Mutating a minibinder against a bacterial DUF4280 domain-containing protein

The surface this binder covers on its target, a bacterial DUF4280 domain-containing protein, is made mostly of loops, with a little strand and helix. It presents prolines, aliphatic side chains and aromatic rings, interspersed with serines and threonines. The binder, a 63-residue miniprotein, lays two helices across it.

The target sequence is: MANLVCSGASMSCSYGTATSSLVILPTNEVNADSMPAATVNDYIPLVNIMTFGECSSTTNPAVIAATAAASGVQTPAPCVPSTVTPWSPGIADVAINGMSALDDGSTCDCLWAGSISFSDAGEEDVDIA

The starting binder sequence is: REEFSEEEQAEFERYFEMAMQNLEVALEQFGSEEIAARMERMREMKEEYRDEMMEAFRDHMNQ

Computed backbone of the complex, before any changes:
């Protein structure tokens, strides 16, 4: 069974070099005493999804330019997530403000072919001795 | 209300501009209304929640 995602959940991109944490802006005081729960609509670049370090996708125009500048040696460029569609599939029978709740089995696609997924279920049990 | 250094502010602006440029390329490539709507939403969020976005960005970069 998938876990609900809240602010601070760890994500990774299939073409990224670093993980990122989901950010849910505190827009209303009533929900701020616990971590805000995420919805499928929390995918806005530099609002909800920060950089994944560097991107190695060869369809990313910045990677293409960096590779050309390196004489054809494949060279990554700074990641700036190009996410324009909601997380999918979400949790169909759980809604927050009319939007499907986000679970840790959902993914979001970057236009440059990166698949963004949750890399740390964090909320279950993180027991590394 | 937190004070951001010129370096922190410039770095946030640099990333924001890179994000908008990538979406502009995507808009030319795909012609999708969703892309245009996302760009407009990002501009609106930056105007309304600039400090919150910069704080989150700074916190992320300081991890």
């Amino acid at each position: 069974m998938a876990n609900l995602v809240c602010s601070g959940a760890s994500m990774s991109c299939s073409y990224g070099t670093a993980t990122s944490s989901l950010v849910i802006l505190p827009t209303n005081e009533v929900n701020a005493d616990s971590m805000p729960a995420a919805t499928v609509n929390d995918y806005i670049p530099l609002v909800n999804i920060m950089t994944f370090g560097e991107c190695s996708s060869t369809t990313n125009p910045a990677v293409i330019a960096a590779t050309a500048a390196a004489s054809g040696v494949q060279t990554p460029a700074p990641c700036v997530p190009s996410t324009v569609t909601p997380w999918s599939p979400g949790i169909a029978d759980v809604a927050i403000n009319g939007m499907s709740a986000l679970d840790d089995g959902s993914t979001c696609d970057c236009l440059w072919a990166g698949s963004i997924s949750f890399s740390d279920a964090g909320e279950e049990d993180v027991d590394i001795a | 209300r937190e004070e951001f250094s010129e370096e922190e502010q410039a770095e946030f602006e640099r990333y924001f501009e890179m994000a908008m440029q990538n979406l502009e390329v995507a808009l030319e490539q795909f012609g999708s209304e969703e892309i245009a709507a996302r760009m407009e939403r990002m501009r609106e969020m930056k105007e309304e929640y600039r400090d919150e976005m910069m704080e989150a960005f700074r916190d992320h970069m300081n991890q």

Nothing here is measured in a lab: every structure and every outcome is a computational prediction. Each round applies mutations chosen by a script to the baseline, meaning the best design so far, and is judged against it. Mutations always refer to the binder.

Round 1 makes V25I, in the first helix. The variant is predicted to bind about as well as the baseline. Valine rests against the target's P61, and isoleucine does the same. Elsewhere, binder Y15 picks up target P78 and V80, while binder I35 lets go of target L111. Both side chains at position 25 are branched and nonpolar, so either seems a reasonable partner for a proline ring. The mutation is not kept.

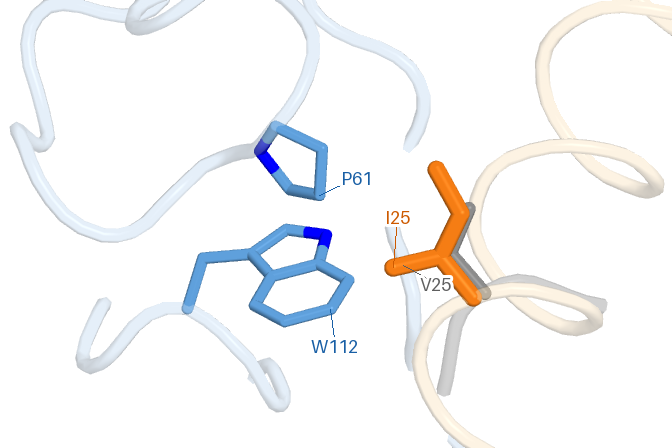
V25I beside target P61 and W112, with the old side chain in gray, the new one in orange and target residues in blue. Only one of the repeated predictions is pictured each time, with dashes for its possible hydrogen bonds; a bond that most other predictions lack is treated as absent in the text.

Round 2 makes I35F, in the second helix, and is predicted to weaken binding. Isoleucine lies against target V84 and L111, whereas phenylalanine keeps only V84. The first helix is affected too: binder L23, V25 and A26 lose target S82, P61 and W112 respectively, although binder N22 gains a hydrogen bond to S82 and binder Y15 reaches target V80. The larger, rigid ring may be nudging the binder out of register. The baseline stays.

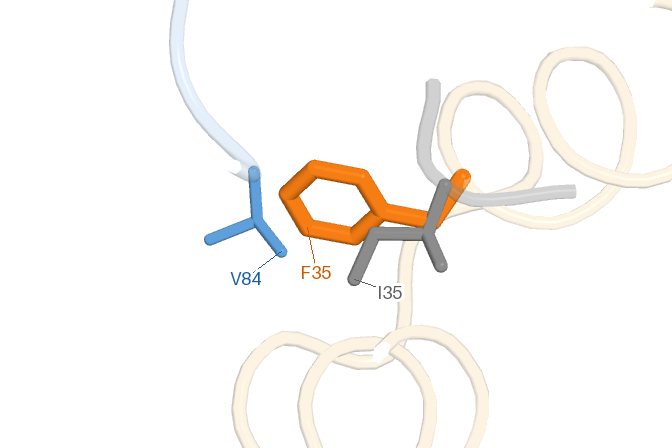
I35F beside target V84, with the old binder laid onto the new pose.

Round 3 pairs N22F with L23V in the first helix. Put simply, this binder is expected to stick less tightly. In the baseline, N22 only grazes target V80, S82 and W112, and L23 leans on S82. The variant cannot be placed reliably on the target, so there are no new contacts to interpret. The ring could be too bulky or the valine too short, but the pairing hides which matters. Neither is kept.

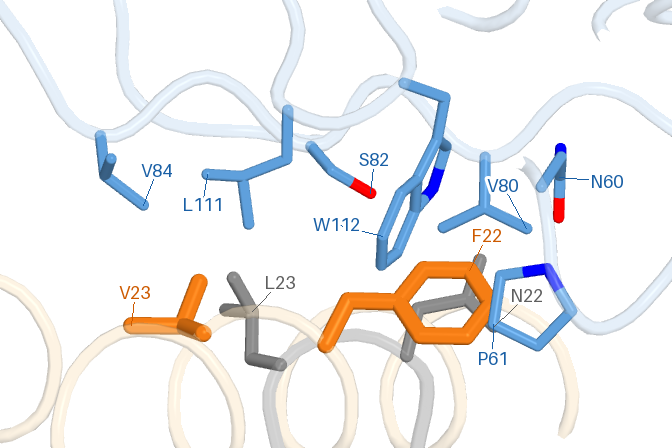
N22F and L23V among target residues including P61, V80, S82 and W112.

Round 4 combines F16P, N22D, I35A and A56E. With these mutations, the modelled complex is far less stable. Beforehand, binder F16 meets target L46, I35 meets target V84 and L111, and A56 meets target V23. Afterwards, the binder's position is uncertain. General chemistry offers several suspects: proline disrupts helices, alanine removes nonpolar bulk, and the acidic side chains bring charge near greasy surfaces. No single one can be blamed, and all are discarded.

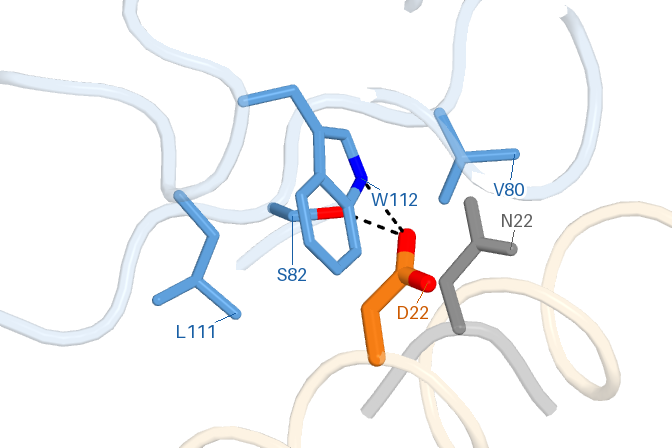
N22D near target V80, S82, L111 and W112.

Round 5 makes N22L alone. This variant is predicted to bind more avidly than the baseline. Where asparagine merely brushes the surface, leucine settles against target P61 and W112. Binder Y15 also gains target V80, and binder F57 gains target M50. The likely reason is that proline and tryptophan rings offer nonpolar faces, which a medium-sized hydrocarbon side chain can cover without the cost of burying a polar amide. N22L enters the baseline.

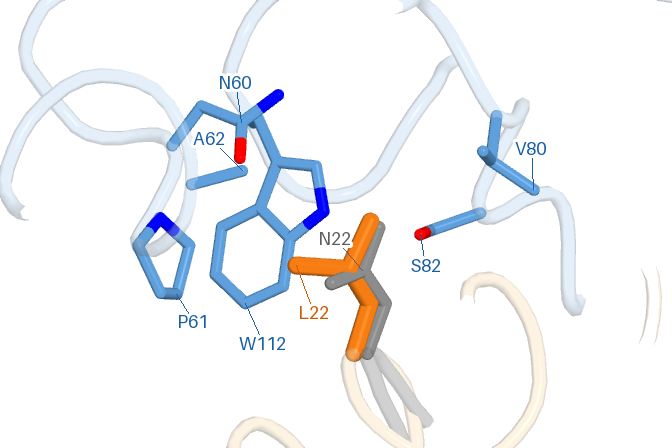
N22L among target residues including P61, V80, S82 and W112.

Round 6 makes R38I, in the second helix, and strengthens predicted binding. Arginine forms a hydrogen bond to target Y43 and lies along Y43, I44 and V84. Isoleucine gives up that bond and sits against target Y43, P45 and V84. A hydrogen bond does not always repay the cost of drawing a charged group out of water, and this largely nonpolar patch may prefer something shorter and uncharged. R38I is carried forward.

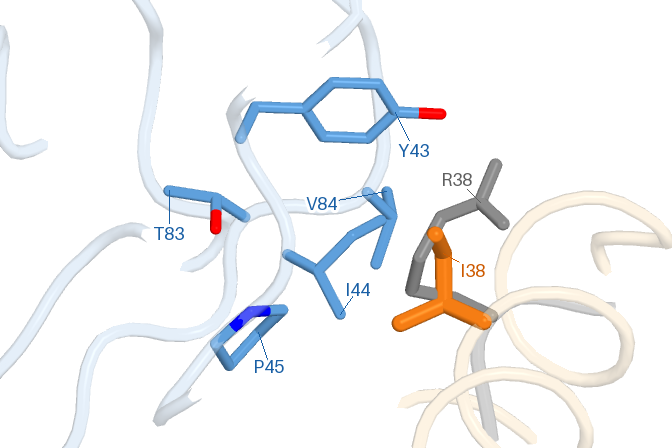
R38I beside target Y43, I44, P45, T83 and V84.

Round 7 combines F16V, V25M, A26V and H60F. In short, the binder is expected to hold on far less tightly. V16 still meets target L46, M25 still meets target P61, and V26 touches target L111 as well as W112. Binder H60, however, lies against target S20, M50 and T51 and hydrogen-bonds to the T51 backbone, while phenylalanine retains only the packing against T51. Binder L23, I35 and F57 also lose target S82, L111 and M50 respectively. Losing histidine's polar anchor is a plausible contributor, though the other mutations may share the blame. The set is dropped.

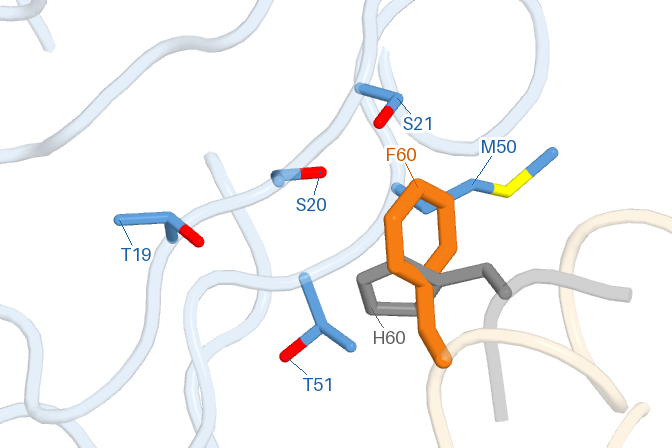
H60F beside target T19, S20, S21, M50 and T51.

Round 8 brings L27H, I38Q, Y49H and D51E. If the binder acquires these, the complex is predicted to be about as stable as before. Positions 27 and 51 make no lasting contact in either form. Q38 hydrogen-bonds to the backbone of target Y43 and T83 while resting against I44, P45 and V84, showing how loops can offer polar partners amid nonpolar side chains. H49 keeps target L25 but loses T27. The effects could all be small or could cancel, and none of these mutations is adopted here.

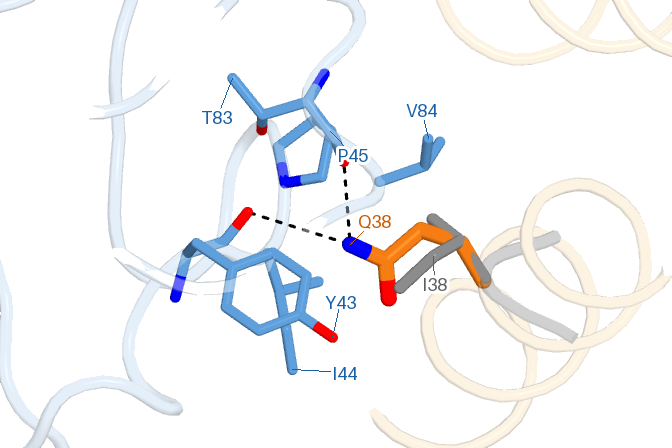
I38Q beside target Y43, I44, P45, T83 and V84.

Round 9 makes Y49I, in the second helix. The variant is expected to bind about as well as the baseline. Tyrosine covers target L25 and T27, whereas isoleucine only skims L25. Since that packing can go at no evident cost, it probably contributes little. A visible contact is not necessarily an important one. The baseline keeps Y49.

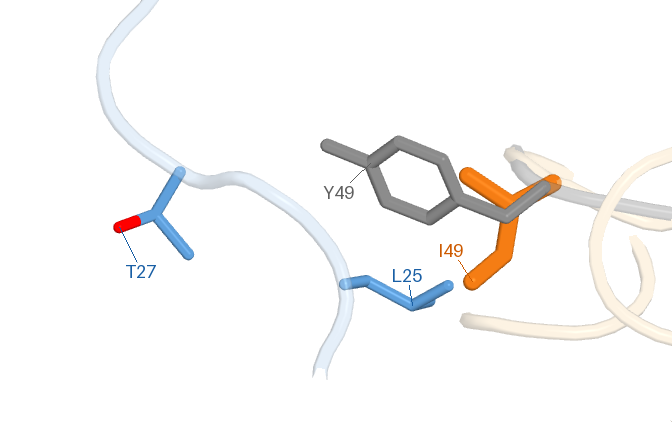
Y49I near target L25 and T27.

Round 10 makes E34A, also in the second helix, and leaves computed binding essentially unchanged. Glutamate has only glancing contact with target V84 and T85, and alanine has similarly faint contact with V84. The position seems to lie on the rim of the interface, where neither charge nor length counts for much. The baseline is unaltered.

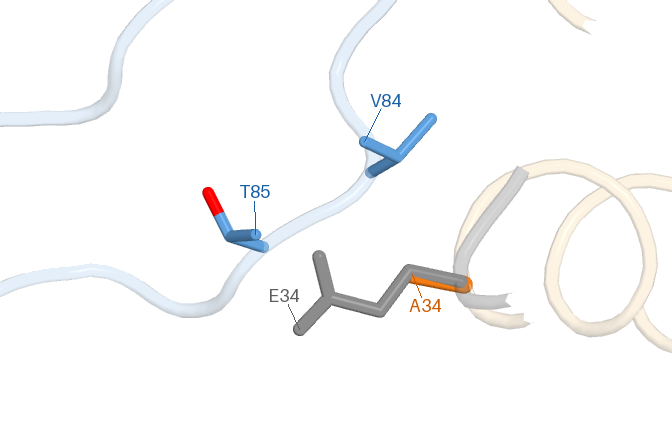
E34A near target V84 and T85.

Round 11 makes A26F, in the first helix. Put plainly, it loosens the binder's predicted grip. Alanine sits against target W112, and phenylalanine reaches both W112 and L111. That local gain comes with losses elsewhere, as binder Y15, V25 and I35 part from target V80, P61 and L111 respectively. The ring may act as a wedge where a methyl group lets the helix lie close. A26 stays.

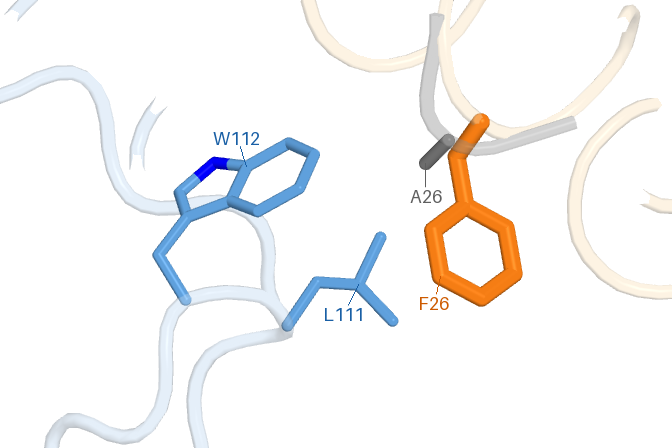
A26F beside target L111 and W112.

Round 12 tries V25I again, now on a baseline carrying L22 and I38. With this mutation, the modelled complex is about as stable as before. Either side chain touches target P61, and the only other difference is that binder Y49 loses target T27. As in round 1, the extra carbon seems to be tolerated without adding much, and it is not retained.

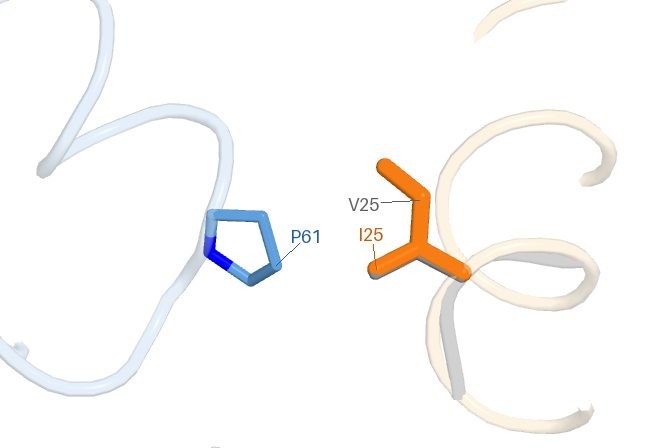
V25I beside target P61.

Round 13 combines E2P, V25I, E34A and I38Q. The variant is predicted to bind more avidly than the baseline. Position 2, in the binder's opening loop, has no steady partner before or after. I25 stays on target P61, and A34 just reaches target V84. The clearest change is at position 38, where glutamine trades isoleucine's packing against target Y43 for I44, keeps P45 and V84, and hydrogen-bonds to the backbone of Y43 and T83.

A neutral amide that satisfies backbone groups is an attractive explanation, but it is not isolated. The same bonds appear in round 8 without a net gain, and V25I and E34A are each neutral alone. The credit belongs to the combination, and all four mutations join the baseline.

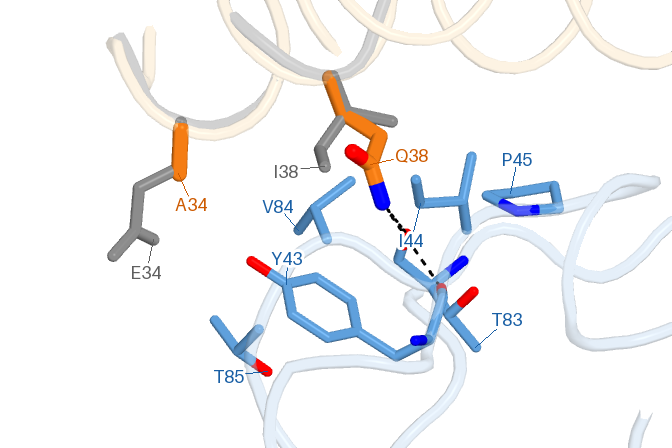
I38Q and E34A beside target Y43, I44, P45, T83, V84 and T85.

Round 14 pairs F4L, in the opening loop, with L27F, in the first helix. Together they strengthen predicted binding. Neither position touches the target consistently, before or after, so the contacts do not explain the result. An effect on how the binder's own helices pack is conceivable, but that is a guess. Both mutations are carried forward.

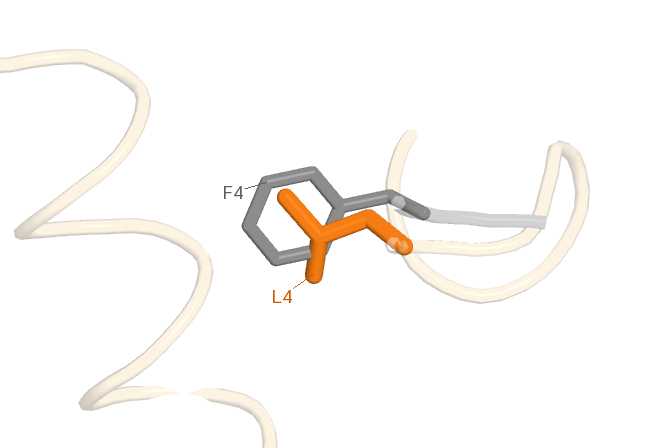
F4L, with no target residue close enough to be drawn.

Round 15 combines L22Y, I35W, A56H and H60K. Simply put, this binder is expected to stick far less tightly. Every replaced residue is at the interface: L22 against target P61 and W112, I35 against target V84 and L111, A56 against target V23, and H60 against target S20, M50 and T51. No dependable arrangement emerges for the variant. Crowding by larger rings and disruption of the histidine's hydrogen bond are both possible, but cannot be told apart. None is kept.

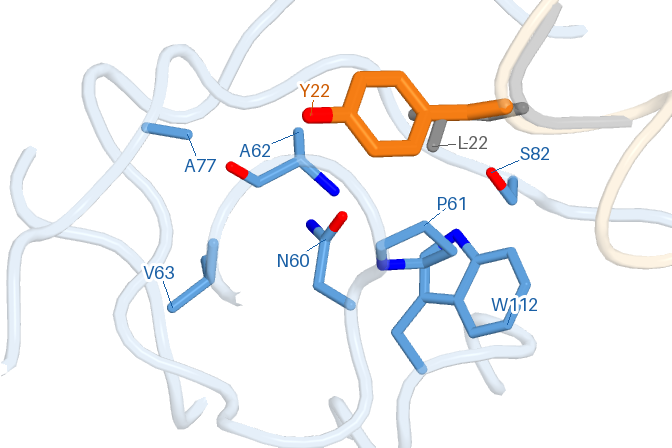
L22Y near target residues including P61, S82 and W112, with the variant laid onto the earlier design's pose.

Round 16 pairs I35W with M53A in the second helix. Given both, the complex is predicted to be far less stable. Tryptophan still touches target V84 and L111, but alanine loses methionine's contact with target V47. On the first helix, binder Y15 and A19 come away from target V80, and L23 from target S82. That echoes the disturbance seen with I35F and suggests that a large ring here displaces the neighbouring helix, though the missing methionine may matter too. The baseline stands.

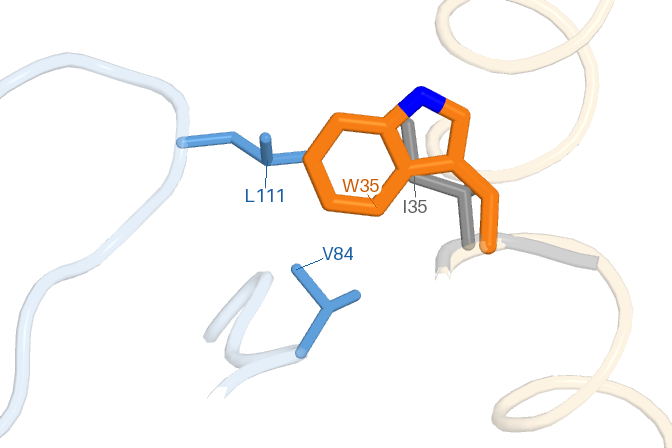
I35W beside target V84 and L111.

The best design overall is the one from round 14, which is predicted to bind far better than the start. It carries E2P, F4L, N22L, V25I, L27F, E34A and R38Q, the last reached by way of isoleucine.

Its sequence is: RPELSEEEQAEFERYFEMAMQLLEIAFEQFGSEAIAAQMERMREMKEEYRDEMMEAFRDHMNQ

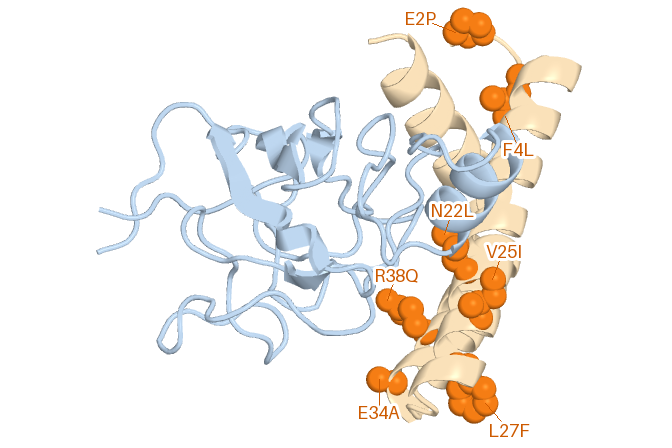
The whole final complex, with the target in pale blue, the binder in pale orange and side chains that differ from the start as orange spheres.

For this target, the predictions favor a broad, closely fitting nonpolar face with a few polar links to backbone. On the first helix, that means leucine at 22 against target P61 and W112, a small residue such as alanine at 26, and either valine or isoleucine at 25. On the second, it means isoleucine at 35 against target V84 and L111, and an uncharged residue at 38. Isoleucine outperforms arginine there, and the best design has glutamine, which in that complex hydrogen-bonds to the backbone of target T83.

The best design also keeps Y15, M18 and A19 around target V80, F16 on target L46, M53 on target V47, A56 on target V23, and H60 bonded to the backbone of target T51, although none of these is tested alone. Positions 34 and 49 look forgiving, and changes away from the interface can help. The predictions disfavor large aromatic rings at 26 and 35 and, on the weaker evidence of combined mutations, aromatic or acidic residues at 22 and replacements for H60. Above all, they favor side chains that fill their own site without pushing the rest of the binder off the surface.